Scientist: The target is a phage protein, or possibly one domain of it. What does the site for our 91-residue minibinder look like?

Colleague: It spans strands, loops and helices, with hydrophobic side chains bordered by charged ones. All structures here are computed, and each effect on binding is a judgment drawn from how a structure predictor rates the interface, with nothing measured.

Scientist: The target sequence is: MSTTAFLDKLDYRQLQFCRDECERRIRAIQEEEKKVAWAVTDRGLIFGWFRTEDYLKAVELLARKAAERWELADKENPETKYELNLYIEGNRLPLSEYNALFADGEWG

The starting binder is: GLTYREKERLRKILEDMVKNQNKASYMVIVAEYAGTLREKEQEDFVELTFEALKKMSKKAAKKVVKVMLESKNATIRKLGKRLAEKLAAAQ

How do they fit together?

Colleague: The binder's first helix lies against target R43, G44 and L45. Its second helix covers target L45, F47 and L72, and the flanking loops reach target E83 and E106.

Scientist: Binder R38, in the loop after the second helix, forms a salt bridge with target E106. What does R38Y do?

Colleague: Computed binding goes down, so the starting design remains the current lead. The mutant cannot be placed reliably, but tyrosine lacks a positive charge, and losing the salt bridge may contribute.

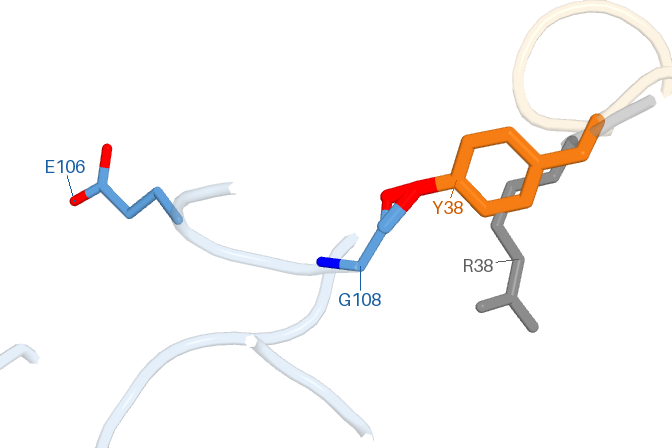
R38Y is shown near target E106 and G108, with the old side chain gray, the new one orange and target residues blue. Each close-up shows one of several predicted models, with close polar atoms joined by dashes; some don't hold up in repeat predictions, and the text doesn't count them.

Scientist: In the second helix, binder E32 touches target F47 and pairs with K65 and R69, close to the like charge of E68. What about E32D?

Colleague: It is predicted to improve binding, and this mutant becomes the current lead. Aspartate keeps those contacts and also rests against target K65. Binder L10 now meets target L45, while binder S25 and R38 gain hydrogen bonds to target E83 and the G105 backbone, respectively. The shorter acid may let the helix seat better.

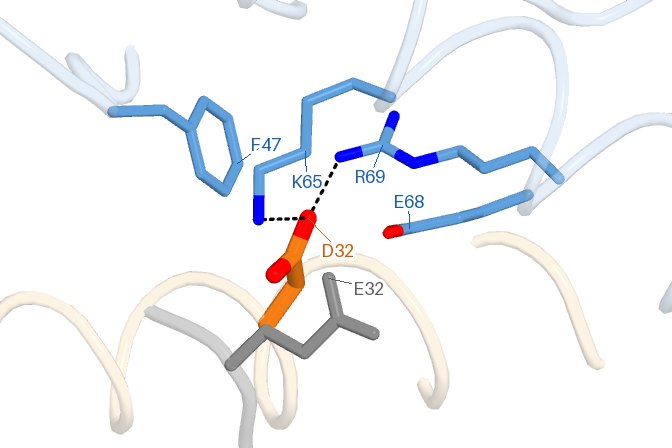
E32D is shown with target F47, K65, E68 and R69.

Scientist: Binder R9, in the first helix, touches target G44, and S25, in the second, has that bond to target E83. How does R9L+S25E fare?

Colleague: The modelled interaction gets much weaker, with no dependable arrangement to inspect. Glutamate could repel target E83, and leucine lacks arginine's polar reach, but their effects cannot be separated.

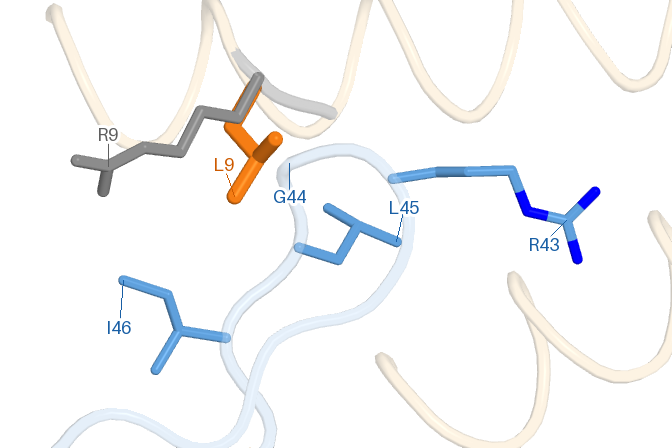
R9L is overlaid on the earlier design's pose beside target R43, G44, L45 and I46.

Scientist: S25K+I29T changes that same serine, along with binder I29, which lies against target D42 and R43. What happens?

Colleague: Computed binding drops sharply, and the new contacts are uncertain. Lysine should suit the acidic target E83, so I suspect the loss of hydrophobic bulk at binder position 29, though this pair does not isolate it.

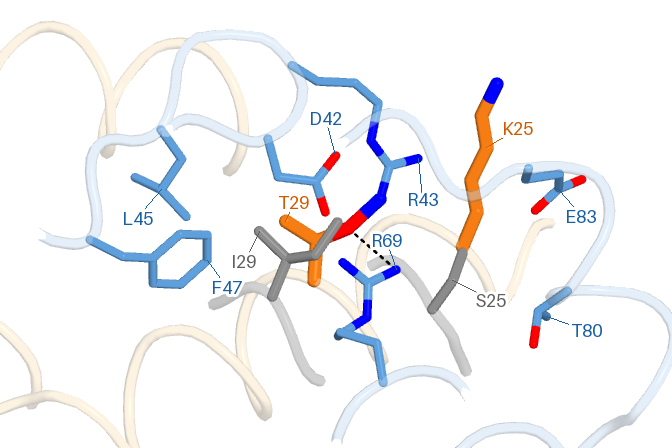
I29T and S25K appear with target D42, R43, L45, F47, R69, T80 and E83.

Scientist: Binder A24 only grazes target N77, while D32 pairs with target K65 and R69. And A24V+D32L?

Colleague: That is predicted to impair binding severely, leaving the binder's position unresolved. Leucine cannot form the salt bridges, and valine might also crowd the start of the second helix.

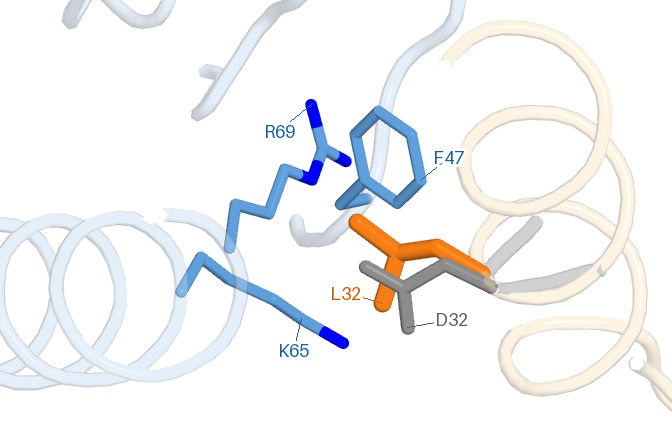
D32L is laid onto the earlier design's pose near target F47, K65 and R69.

Scientist: Binder V67, in the fourth helix, has no consistent target contact. Does V67L matter?

Colleague: Computed binding stays about the same, and the substitution is not kept. Leucine reaches target D74 and binder K66 pairs with target E76, but binder R38 stops resting against target E106. These changes may offset each other.

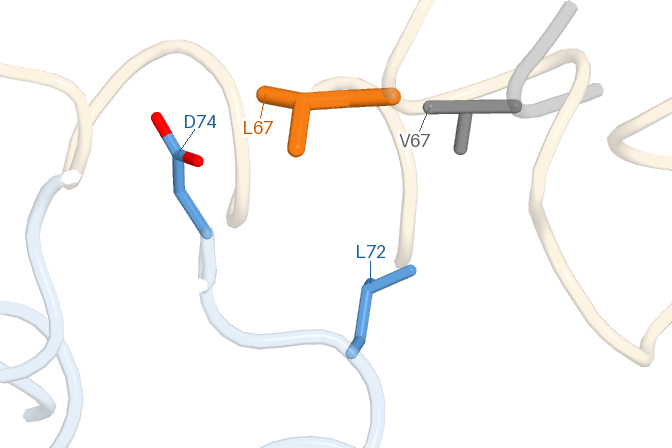
V67L is shown with target L72 and D74.

Scientist: Binder Y33, in the second helix, lies across target L45 and F47. What follows from Y33V?

Colleague: The modelled interaction becomes far weaker, and no trustworthy complex emerges. Valine is probably too short to cover this hydrophobic patch as the ring does, and it is also less suited to a helix.

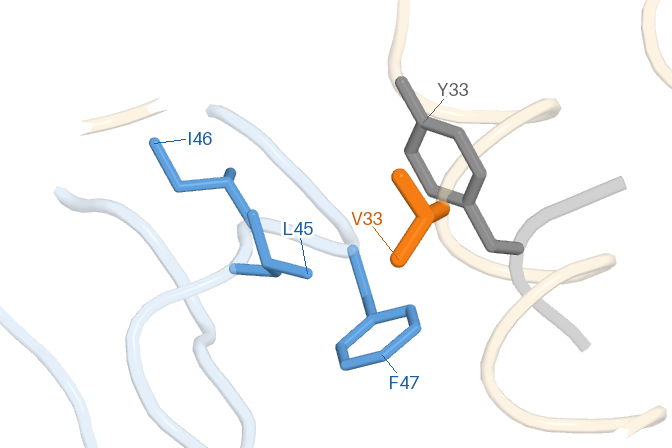
Y33V appears beside target L45, I46 and F47.

Scientist: What if D32M alone replaces the binder's aspartate beside target F47, K65 and R69?

Colleague: Computed binding falls steeply, without a reliable placement. Methionine could in principle lie against the aromatic ring, so the result suggests that pairing with the basic residues matters more here.

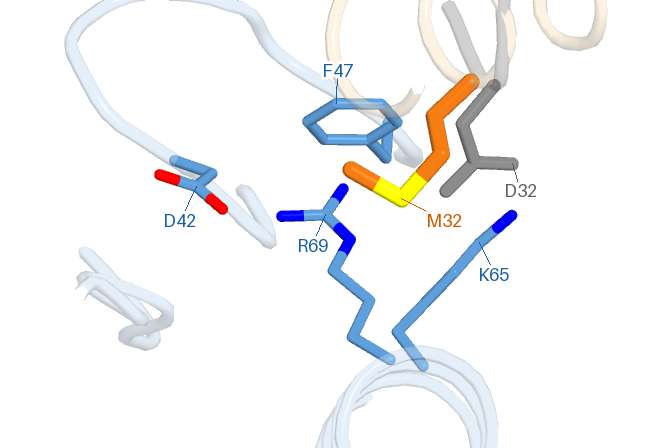
D32M is superimposed on the earlier design's pose with target D42, F47, K65 and R69.

Scientist: Binder loop residue N22 has no regular partner, while R38 and the third helix's K40 both pair with target E106. What does N22I+R38K+K40M give?

Colleague: It is predicted to impair binding greatly, and the docking is uncertain. Methionine removes a charge facing target E106, which may contribute, but either of the other substitutions could matter too.

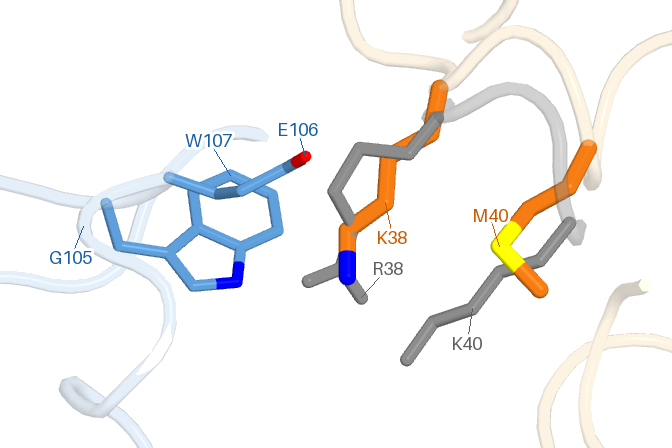
R38K and K40M are shown near target G105, E106 and W107.

Scientist: Binder I13, in the first helix, touches target R43 and L45. Binder S25 bonds to target E83, and K63, in the fourth helix, has no stable contact. How about I13F+S25K+K63N?

Colleague: Computed binding goes up, and all three enter the current lead. Binder F13 keeps the same neighbours, N63 stays out of contact, and K25 pairs with target E83, though near the positive R43. Binder R9 gains a hydrogen bond to the target G44 backbone and a salt bridge to E89, and binder Y33 reaches target I46. These gains may outweigh the loss of packing on target K65 and of the bond to G105, but no single substitution earns the credit.

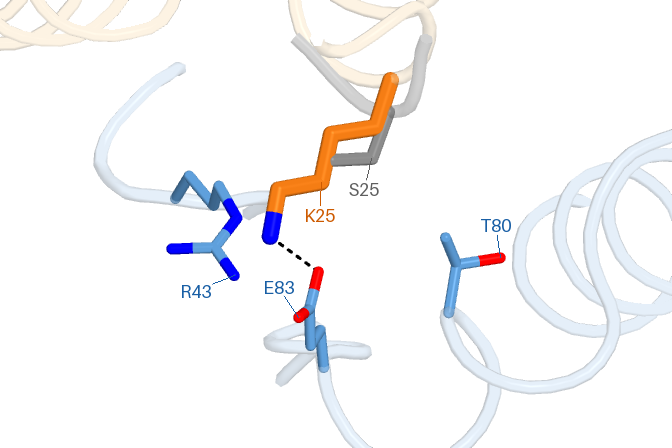
S25K is shown among target R43, T80 and E83.

Scientist: Binder I29 now sits against target D42, R43 and F47. What does I29N do?

Colleague: The modelled interaction weakens greatly. Asparagine makes a hydrogen bond to target R69 but gives up isoleucine's packing. Binder V28 also loses target L72, and binder K40 loses target E106. A polar contact apparently cannot replace the hydrophobic fit.

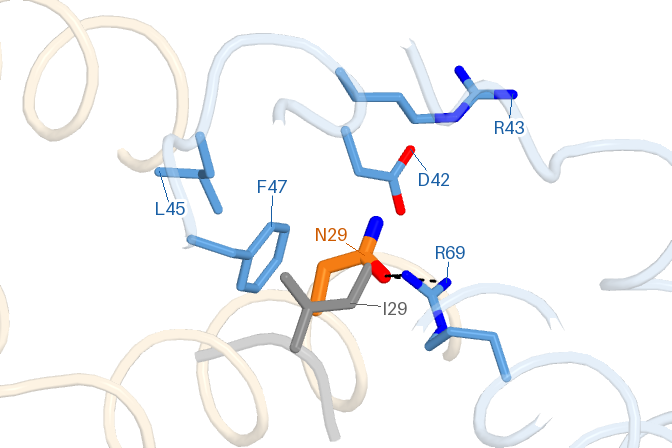
I29N appears with target D42, R43, L45, F47 and R69.

Scientist: Binder R9 engages target G44, I46 and E89, and D32 still pairs with target K65 and R69. What about R9Q+D32M?

Colleague: Computed binding goes far down, and the contacts cannot be read with confidence. Both substitutions remove salt-bridging charges. D32M alone has a similarly large effect, so this says little about glutamine.

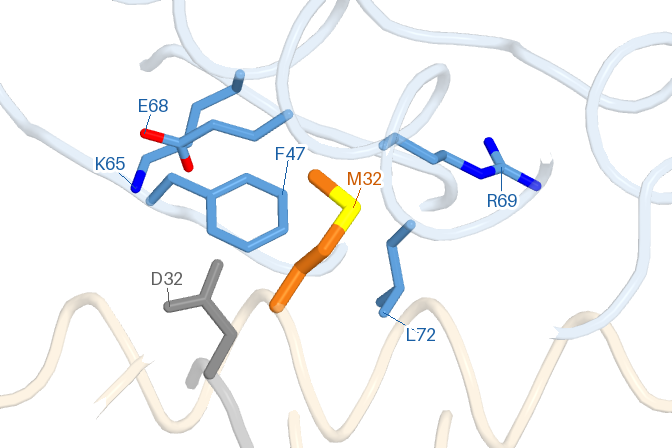
D32M is shown with target F47, K65, E68, R69 and L72.

Scientist: Binder K25 pairs with target E83 and lies near R43. What happens when K25S restores the serine?

Colleague: The modelled interaction gets stronger, making this the current lead. Serine hydrogen-bonds to both target R43 and E83 and nestles against T80 and E83. A small neutral group probably fits between opposite charges better than lysine does. This also suggests that the earlier gain comes from I13F, K63N or both.

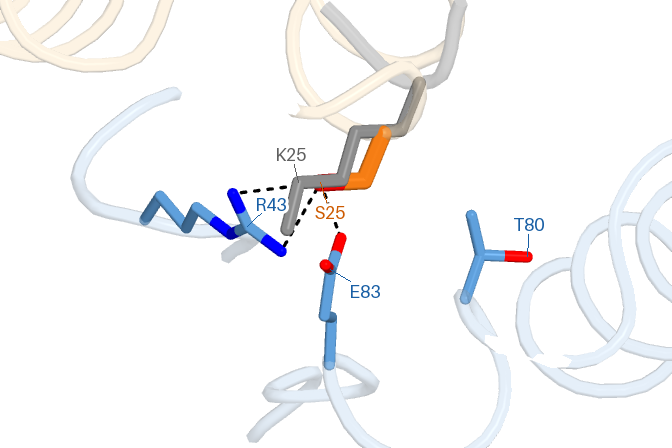
K25S appears beside target R43, T80 and E83.

Scientist: Binder F13 touches target R43 and L45, and R38 pairs with target E106. How does F13A+R38K fare?

Colleague: It is predicted to improve binding, and both substitutions are carried forward. Alanine still touches target L45, while lysine has no lasting contact. Binder D16 now pairs with target R43, N22 makes a backbone hydrogen bond with target N77, and K23 meets target T80, although binder S25 loses its hydrogen bonds. Removing the ring may let the binder settle differently around target R43, but neither substitution is isolated.

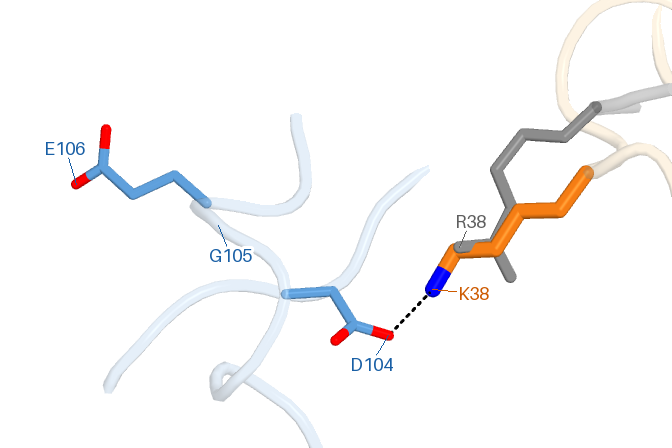
R38K is shown near target D104, G105 and E106.

Scientist: Binder R9 still engages target G44, I46 and E89. Binder Y26 touches target R43 and bonds to E83, and binder D32 pairs with target R69. And R9Y+Y26Q+D32E?

Colleague: Computed binding drops a long way, leaving no credible arrangement. Glutamate keeps the charge and is accommodated in the starting design, so losing the arginine or the tyrosine ring may matter more.

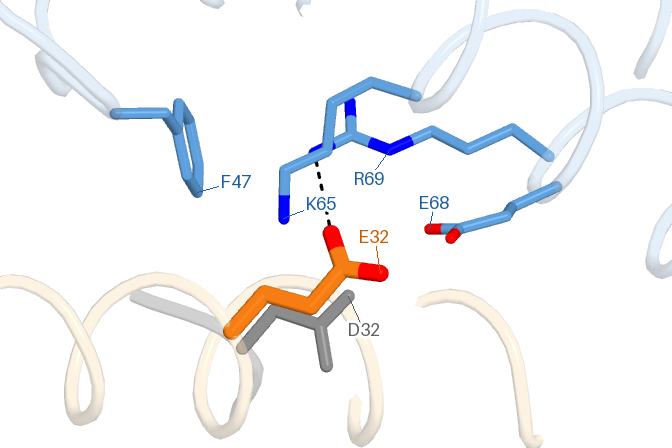
D32E appears with target F47, K65, E68 and R69.

Scientist: Binder L10 and A13 both touch target L45, while K38 has no fixed partner. What does L10R+A13L+K38T do?

Colleague: This mutant has a much weaker modelled interaction and an unsettled position. Placing arginine's charge beside the hydrophobic target L45 is a plausible cause, since earlier leads accommodate large side chains at binder position 13, but the other substitutions may contribute.

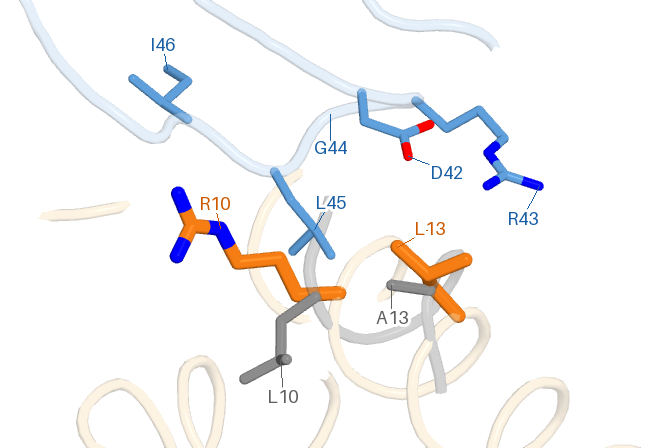
A13L and L10R are shown with target D42, R43, G44, L45 and I46.

Scientist: A13I+D32Y changes the binder's alanine on target L45 and its aspartate beside target F47 and R69. What is the result?

Colleague: It is predicted to impair binding heavily, with no clear bound geometry. Isoleucine occupies position 13 in the starting binder, so suspicion falls on tyrosine, which removes the negative charge and adds bulk.

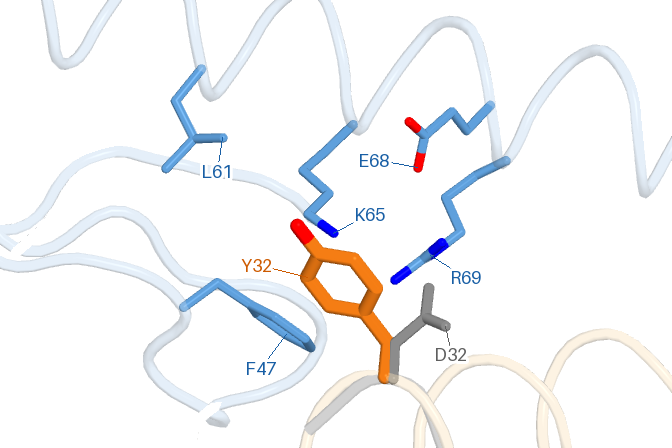
D32Y is overlaid on the earlier design's pose near target F47, L61, K65, E68 and R69.

Scientist: Which design ranks best overall?

Colleague: The current lead, which differs from the start by I13A+E32D+R38K+K63N. Its computed binding is far stronger than the starting design's, and its interface is predicted with confidence.

Its sequence is: GLTYREKERLRKALEDMVKNQNKASYMVIVADYAGTLKEKEQEDFVELTFEALKKMSKKAAKNVVKVMLESKNATIRKLGKRLAEKLAAAQ

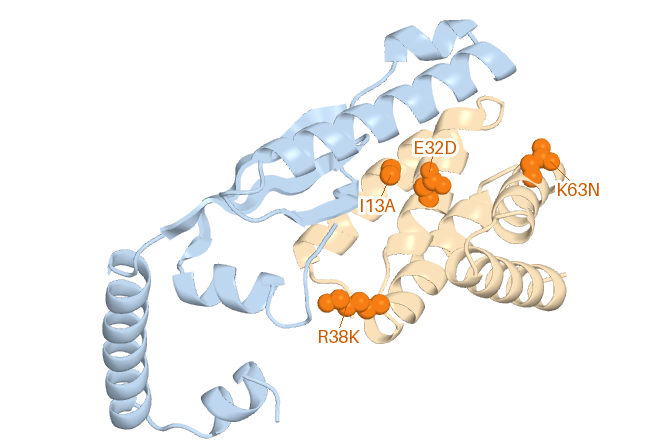
The whole final complex is shown with the target pale blue, the binder pale orange and side chains that differ from the start as orange spheres.

Scientist: So what does this target want from a binder?

Colleague: The predictions favor hydrophobic cover for target L45 and F47, especially from isoleucine at binder position 29 and a tyrosine ring at 33, supported by binder L10, A13 and T36. Beside that patch, they favor a short acid at binder position 32, facing target R69. At position 25, between target R43 and E83, they prefer serine to lysine.

Binder R9, D16, K23 and Y26 supply polar contacts around the edge, although their individual value is not isolated. Position 13 accommodates several sizes of nonpolar side chain, and the best design does without a salt bridge from position 38, though tyrosine there lowers computed binding. Above all, the predictions argue against a hydrophobic replacement for binder D32, a small polar residue at 29, or trimming Y33 to valine.